Engineer: The target is a DUF6461 domain-containing protein from Agromyces.

Target sequence: MSGPRVNVHALLEAFGPEAGALPDCYAEGSAASDWPLLVDAFRQTGWVVRWNSDGSPVLAETAASRLADGDSIRVHPTSSVQVNFFDWGEVAFDFDLRELTDQSAADAVCDVITLVGTALGRDVRAFGEGDTNNAALCFSVTDQRIGLRPSTAG

Starting binder sequence: EPRLLRRTREGQRQYFLHKASFHLGIPEEELRPVVEFLLDNPELIEEYMRSPDPQRFFERLYRR

In silico complex, binder last:
């Protein structure tokens, strides 16, 4: 496989020109029982994965309960990209479109999206912040790839 | 049905504490009163969802 999977410019276009957004991403139909699977998948990467409240390492067996108590997990697939994970009724996360300044950053976010989808066996949909009408990006577990909304809103 | 609107009040609180804290650079515990005001005024939640500039939305909300 050659080159990046999703062009950074196409990715930013899919979300639109109103910068400063934190896209809301969801693993479709996921539940608290999925957290150990995801945390185990994180551990197989070289990514920095810590609790936001105290910076401590995240353990698979306690993740669901600590997230239910209101903590969140900070994931750095690279030093310049931060992805935060929450239990919002599903496995949920956001990232900062403003950090996607180059292809390497876009690749890093897409790697997180793909890892979530593959580890959980679920589609992952990303929406502009607060926008739940049309996902700008979808990882399809069936197709094992990310699709983008056409540049015209659709 | 938008996921944000389907959440419980506690779920919405967690969501908005995170978003406001991230956008403003202010610890969540200092933003609890602002977020409670937002949750008590559902028309503001709808305004947030339509906002092209969430950071500006929270800046205006915080100013009171």
């Amino acid at each position: 496989m050659s080159g990046p999977r999703v062009n950074v410019h196409a990715l930013l276009e899919a979300f639109g020109p109103e910068a400063g957004a934190l896209p809301d991403c969801y693993a479709e139909g996921s539940a608290a029982s999925d957290w150990p699977l995801l945390v185990d998948a994180f551990r197989q990467t070289g990514w920095v994965v810590r609790w936001n409240s105290d910076g401590s390492p995240v353990l698979a067996e306690t993740a669901a309960s600590r997230l239910a108590d209101g903590d969140s997990i900070r994931v750095h697939p690279t030093s310049s990209v931060q992805v935060n994970f929450f239990d919002w009724g599903e496995v949920a996360f956001d990232f900062d479109l403003r950090e996607l300044t180059d292809q390497s950053a876009a690749d890093a976010v897409c790697d997180v999206i793909t890892l979530v989808g593959t580890a959980l066996g679920r589609d992952v949909r990303a929406f502009g912040e607060g926008d739940t009408n049309n996902a700008a990006l979808c990882f399809s577990v069936t197709d094992q790839r990310i699709g983008l909304r056409p540049s015209t809103a659709g | 049905e938008p996921r944000l609107l389907r959440r419980t009040r506690e779920g919405q609180r967690q969501y908005f504490l995170h978003k406001a804290s991230f956008h403003l650079g202010i610890p969540e515990e200092e933003l609890r009163p602002v977020v409670e005001f937002l949750l008590d005024n559902p028309e503001l939640i709808e305004e947030y969802m339509r906002s092209p500039d969430p950071q500006r939305f929270f800046e205006r909300l915080y100013r009171r």

Analyst: All structures and outcomes here come from computation, and none has been confirmed by experiment.

Engineer: What does R7M/K19R do to the binder?

Analyst: Predicted affinity falls sharply. In the binder's opening loop, M7 still touches target W88 but loses arginine's hydrogen bond to Y26. In helix 1, R19 keeps lysine's salt bridges to target D24 and D94 and adds one to E129, while binder Q55 loses its hydrogen bond to target R98. The bulkier arginine may fit poorly, but this mutant cannot separate the two replacements.

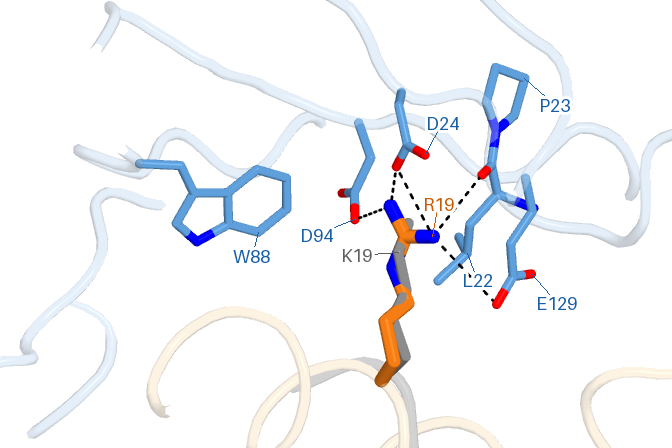
K19R, with the old side chain in gray, the new one in orange, and target residues including L22, D24, D94 and E129 in blue. Dashes in these pictures mark polar contacts in a single prediction; the discussion ignores those that don't recur across predictions.

Engineer: And K19Y on its own?

Analyst: It is predicted to bind far more weakly, and the model finds no reliable placement for it. K19 bridges the target's acidic D24 and D94 and hydrogen-bonds to the L22 backbone. A broad, neutral ring is probably a poor substitute for a slender, charged chain there.

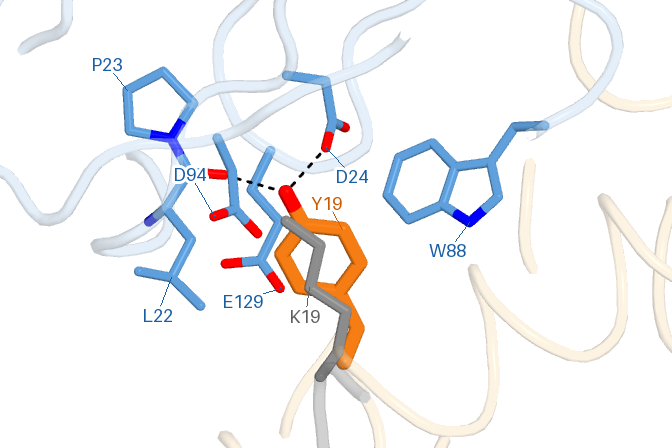
K19Y, shown with target L22, D24, W88, D94 and E129.

Engineer: Methionine is closer to lysine in shape. How about K19M/P52E?

Analyst: The modelled interface deteriorates severely, again with an uncertain binding arrangement. Methionine cannot form lysine's salt bridges, and E52 puts an acid in a binder loop where proline grazed target E18. Either could hurt, so I can't assign the loss.

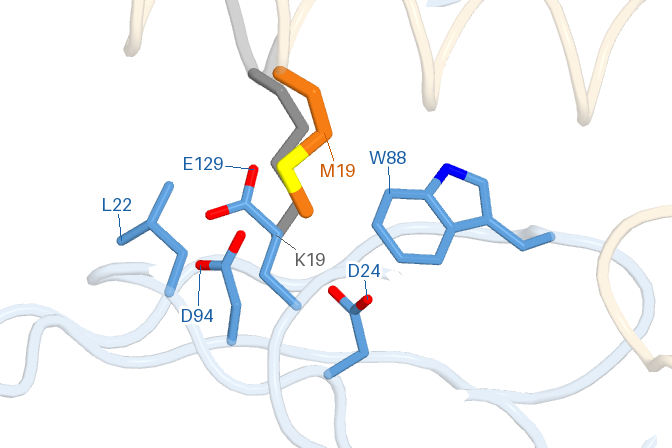
K19M, shown with target L22, D24, D94 and E129.

Engineer: What happens with P54K, in helix 4?

Analyst: Predicted affinity rises, and this mutant becomes the parent sequence. Proline only rests against target E129, whereas lysine keeps that contact and hydrogen-bonds to the E129 backbone. Binder F22 also trades contact with target D96 for a backbone hydrogen bond to R98. A flexible, positive donor plausibly suits this acidic loop, although no salt bridge appears.

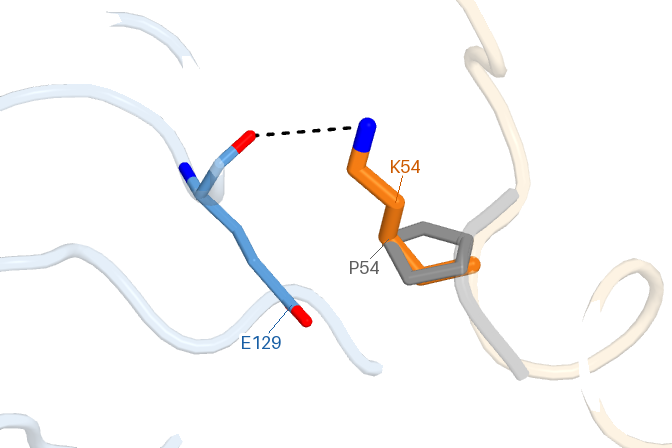
P54K, shown with target E129.

Engineer: How does Y15L/H23Y compare with that parent sequence?

Analyst: It underperforms in silico. Both positions lie in helix 1. L15 still touches target W88, but without tyrosine's hydroxyl it loses the hydrogen bonds to D24 and the G130 backbone. Y23 retains histidine's hydrogen bond to target E129 and shifts its backbone partner from G20 to A21. The lost Y15 bonds are a reasonable suspect, though that replacement isn't isolated.

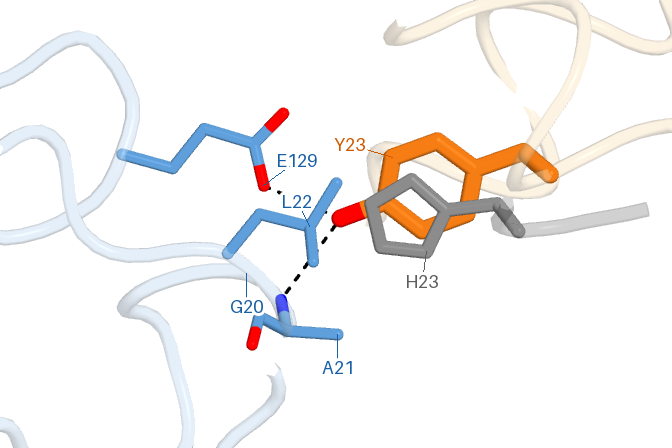
H23Y, shown with target G20, A21, L22 and E129.

Engineer: What about Y48Q, in helix 3?

Analyst: Predicted affinity is lower. Y48 lies against target E129 and hydrogen-bonds to it, while Q48 only brushes G130. Glutamine can also donate hydrogen bonds, so the inference is that this position needs tyrosine's reach and ring surface as well.

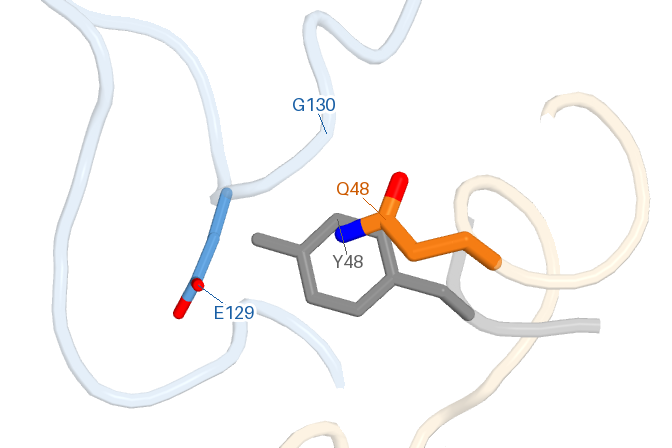
Y48Q, shown with target E129 and G130.

Engineer: And P2Y/H18N?

Analyst: That mutant is predicted to bind more weakly. Near the binder's N-terminus, Y2 contacts target T132 and N133, where proline just skimmed T132. In helix 1, H18 sits against target N84, F86 and D94 and hydrogen-bonds to D94. The smaller N18 keeps F86 but bonds to W88 instead. Losing the ring's fit on these strands may be the cost, but the replacements come together.

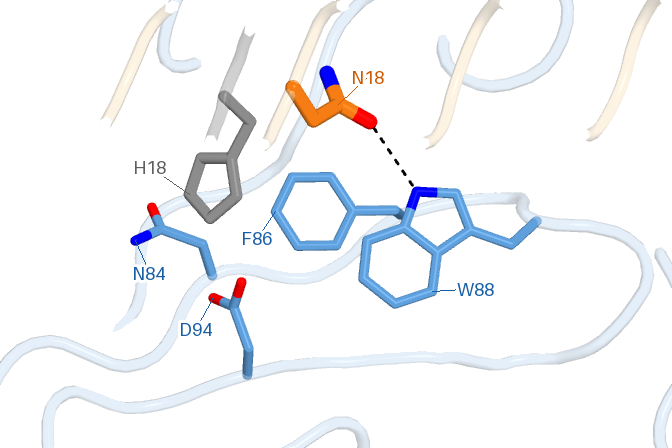
H18N, shown with target N84, F86, W88 and D94.

Engineer: Does R3Q change anything?

Analyst: The modelled interface deteriorates. From the opening loop, R3 lies against target Y26 and forms salt bridges with E28 and E90. Glutamine keeps the Y26 contact and hydrogen-bonds to E90, but the salt bridges go. This acidic patch appears to prefer a positive charge to a neutral polar group.

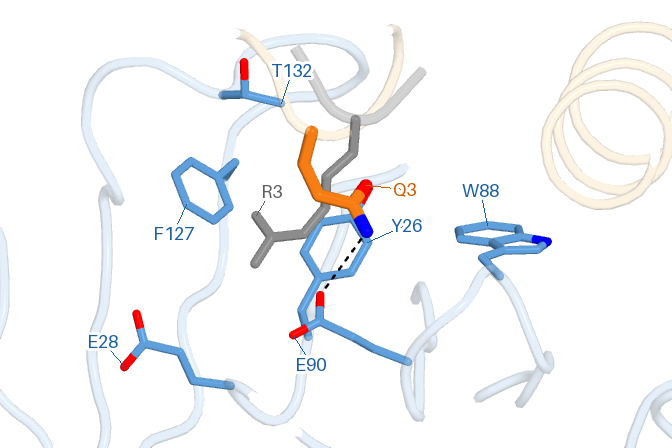
R3Q, shown with target Y26, E28 and E90.

Engineer: What about a small side chain at 19, with K19V?

Analyst: Predicted affinity falls. Valine makes only glancing contact with target L22 and E129, and lysine's salt bridges and backbone hydrogen bond disappear. Since a small residue also does poorly, excess bulk is unlikely to be the whole problem at this position.

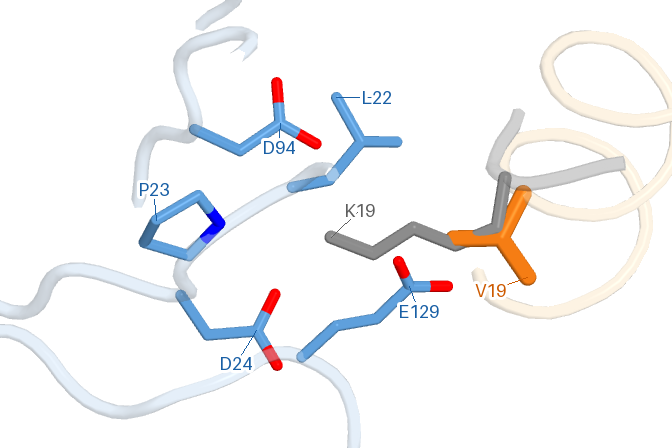
K19V, shown with target L22, D24, D94 and E129.

Engineer: How does G11R/H23Y fare?

Analyst: It outperforms the parent sequence in silico, and both replacements are carried forward. G11, in helix 1, has no lasting contact with the target. R11 forms a salt bridge with target D87 and lies along W88 and G89. Y23 again keeps the E129 hydrogen bond and moves from target G20 and L22 toward A21. The added arginine is an appealing explanation, but neither replacement is tested alone.

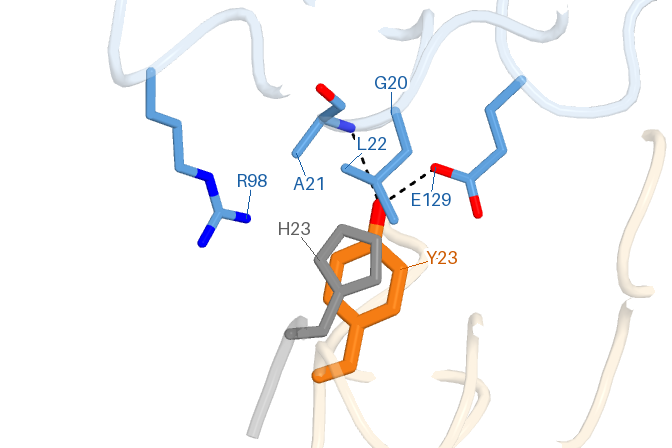
H23Y, shown with target G20, A21, L22 and E129.

Engineer: What about another arginine in helix 1, Q14R?

Analyst: Predicted affinity is about the same, so the parent sequence keeps Q14. Glutamine hydrogen-bonds to the backbone of target G70. Arginine bonds to the A68 and D87 backbones instead, touches W88 and forms a salt bridge with D87. Binder R11 already pairs with that aspartate, which may be why the new contacts bring no gain.

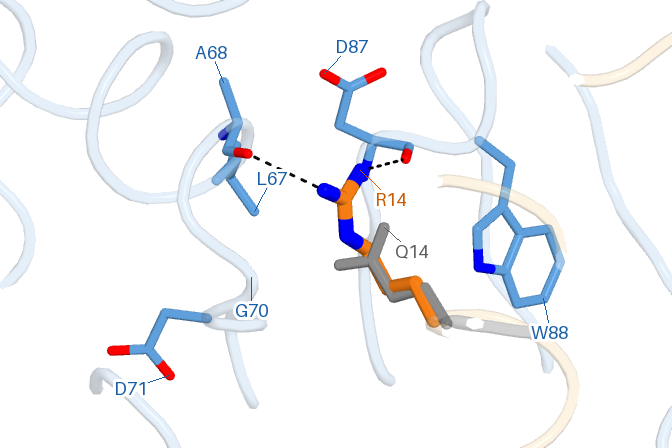
Q14R, shown with target A68, G70, D87 and W88.

Engineer: And K19I?

Analyst: It is predicted to bind more weakly. Isoleucine retains contact with target L22 but loses E129, the backbone hydrogen bond and the salt bridges to D24 and D94. As with valine, hydrophobic contact seems unable to make up for leaving those acids without their partner.

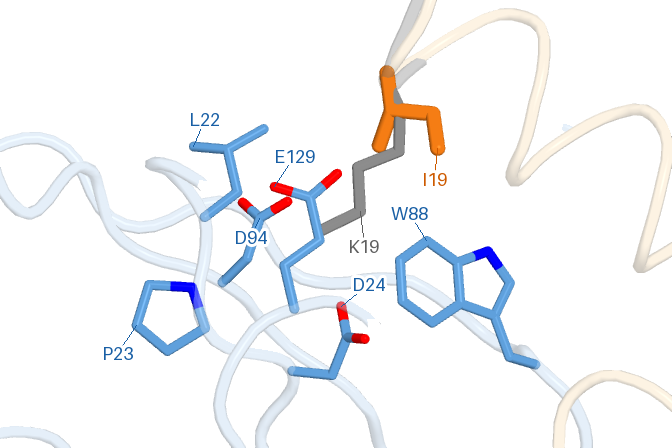
K19I, shown with target L22, D24, D94 and E129.

Engineer: What does R7M do by itself?

Analyst: Predicted affinity is higher, and M7 joins the parent sequence. By this stage R7 has no hydrogen bond to target Y26 and simply rests on W88, as methionine does, so the contacts don't explain the gain. A neutral chain may suit that aromatic surface better. The result also casts suspicion on K19R in the first mutant, although the background differs.

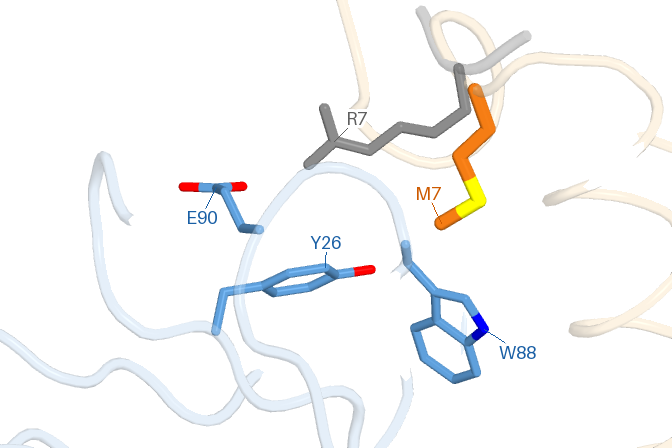
R7M, shown with target Y26, W88 and E90.

Engineer: What about Q55L, in helix 4?

Analyst: The modelled interface scores much as before, and Q55 stays. Glutamine now only grazes target R98, and leucine makes no persistent contact. Nearby contacts shuffle, with binder K54 losing its hydrogen bond to the target E129 backbone and touching G20. Position 55 seems peripheral, and that K54 bond may not be essential.

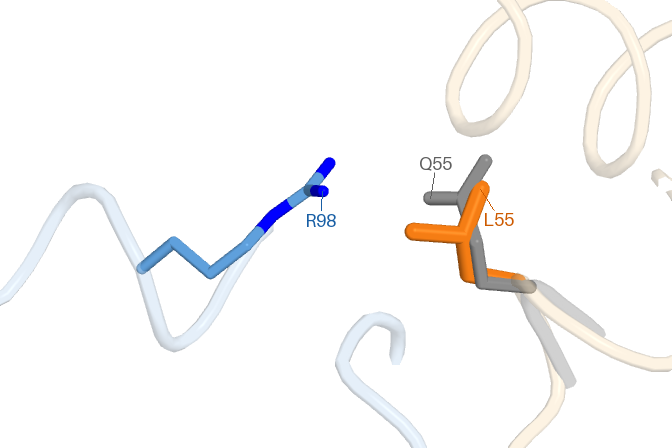
Q55L, shown with target R98.

Engineer: Does M7I make a difference?

Analyst: It performs about equally in silico, so M7 remains. Isoleucine lies against target W88 just as methionine does. This loop position appears to accept either a straight or a branched hydrophobic chain.

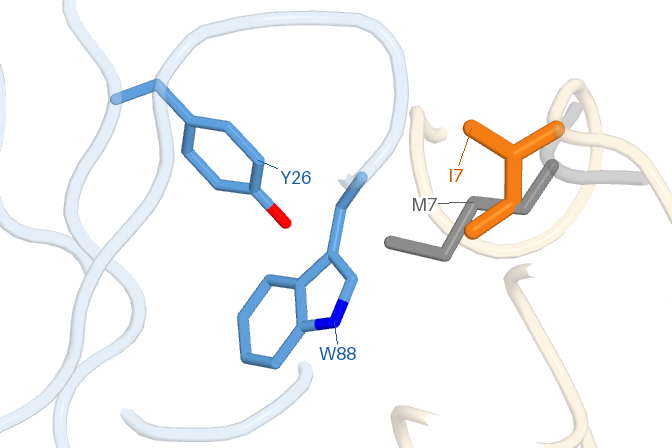
M7I, shown with target Y26 and W88.

Engineer: And P2Y alone?

Analyst: Predicted affinity is essentially unchanged, and P2 is kept. Tyrosine extends proline's contact with target T132 to N133, while binder R3 loses some packing against target E90. This neutral result points to H18N as the likelier cause of the earlier paired loss, though the parent sequence has changed since.

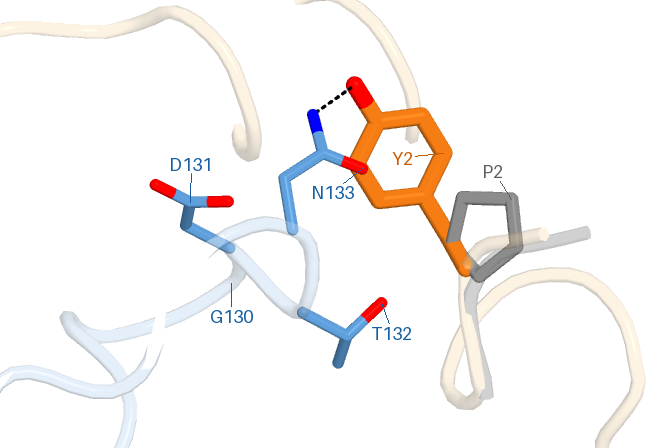
P2Y, shown with target T132 and N133.

Engineer: How about P52Y?

Analyst: It is predicted to bind about as tightly, and P52 stays. Proline and tyrosine both touch target E18 from this binder loop. The larger ring finds no new partner, which probably leaves it little to contribute.

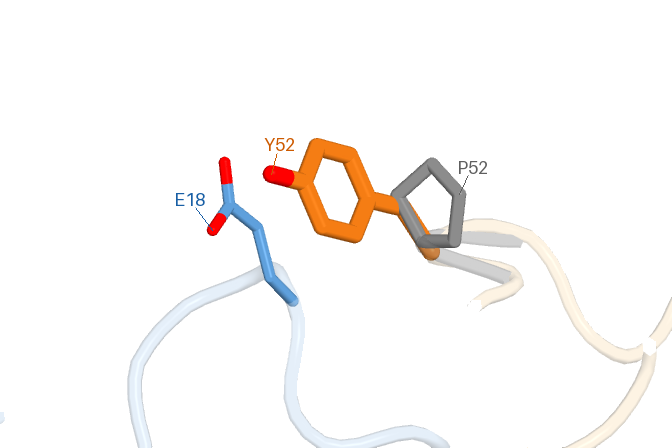
P52Y, shown with target E18.

Engineer: What happens with K19F?

Analyst: Predicted affinity falls steeply, and the parent sequence keeps K19. Phenylalanine contacts target L22, W88 and E129 but makes none of lysine's polar bonds. Binder Q14 also loses its hydrogen bond to the target G70 backbone, and binder H18 loses contact with target N84. A rigid, uncharged ring likely both leaves the aspartates unpaired and disturbs helix 1.

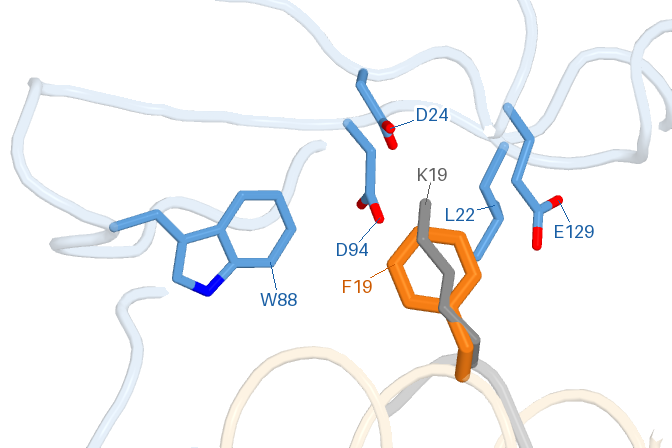
K19F, shown with target L22, D24, W88, D94 and E129.

Engineer: Which design is best overall?

Analyst: The one carrying R7M/G11R/H23Y/P54K. It is predicted to bind far more tightly than the starting binder, and its interface is modelled with confidence.

Final binder sequence: EPRLLRMTRERQRQYFLHKASFYLGIPEEELRPVVEFLLDNPELIEEYMRSPDKQRFFERLYRR

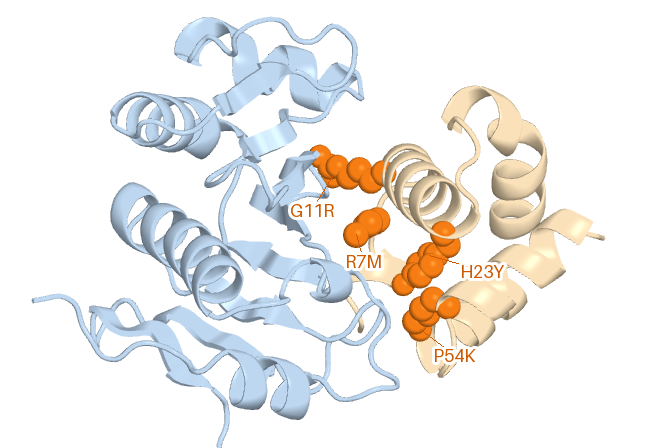
The final complex, with the target in pale blue, the binder in pale orange and side chains that differ from the start as orange spheres.

Engineer: So what does this target want from a binder?

Analyst: The predictions favor positive charges placed against its acidic residues, supported by rings that can hydrogen-bond. Binder K19, between target D24 and D94, is the clearest case. Every mutant that changes it underperforms, even the one with arginine, although the arginine and methionine mutants each carry a second replacement. Binder R3 serves target E28 and E90, Y48 and K54 engage target E129, and methionine or isoleucine at 7 suits target W88.

On evidence from paired replacements, the predictions also favor binder R11 by target D87, Y15 by D24 and H18 by F86 and D94, with Y23 compatible beside A21 and E129.

They disfavor uncharged residues at binder position 19, especially aromatic ones, and glutamine at 3 or 48. Binder positions 2, 14, 52 and 55 tolerate the single replacements tried but gain nothing, so extra contacts alone need not raise predicted affinity.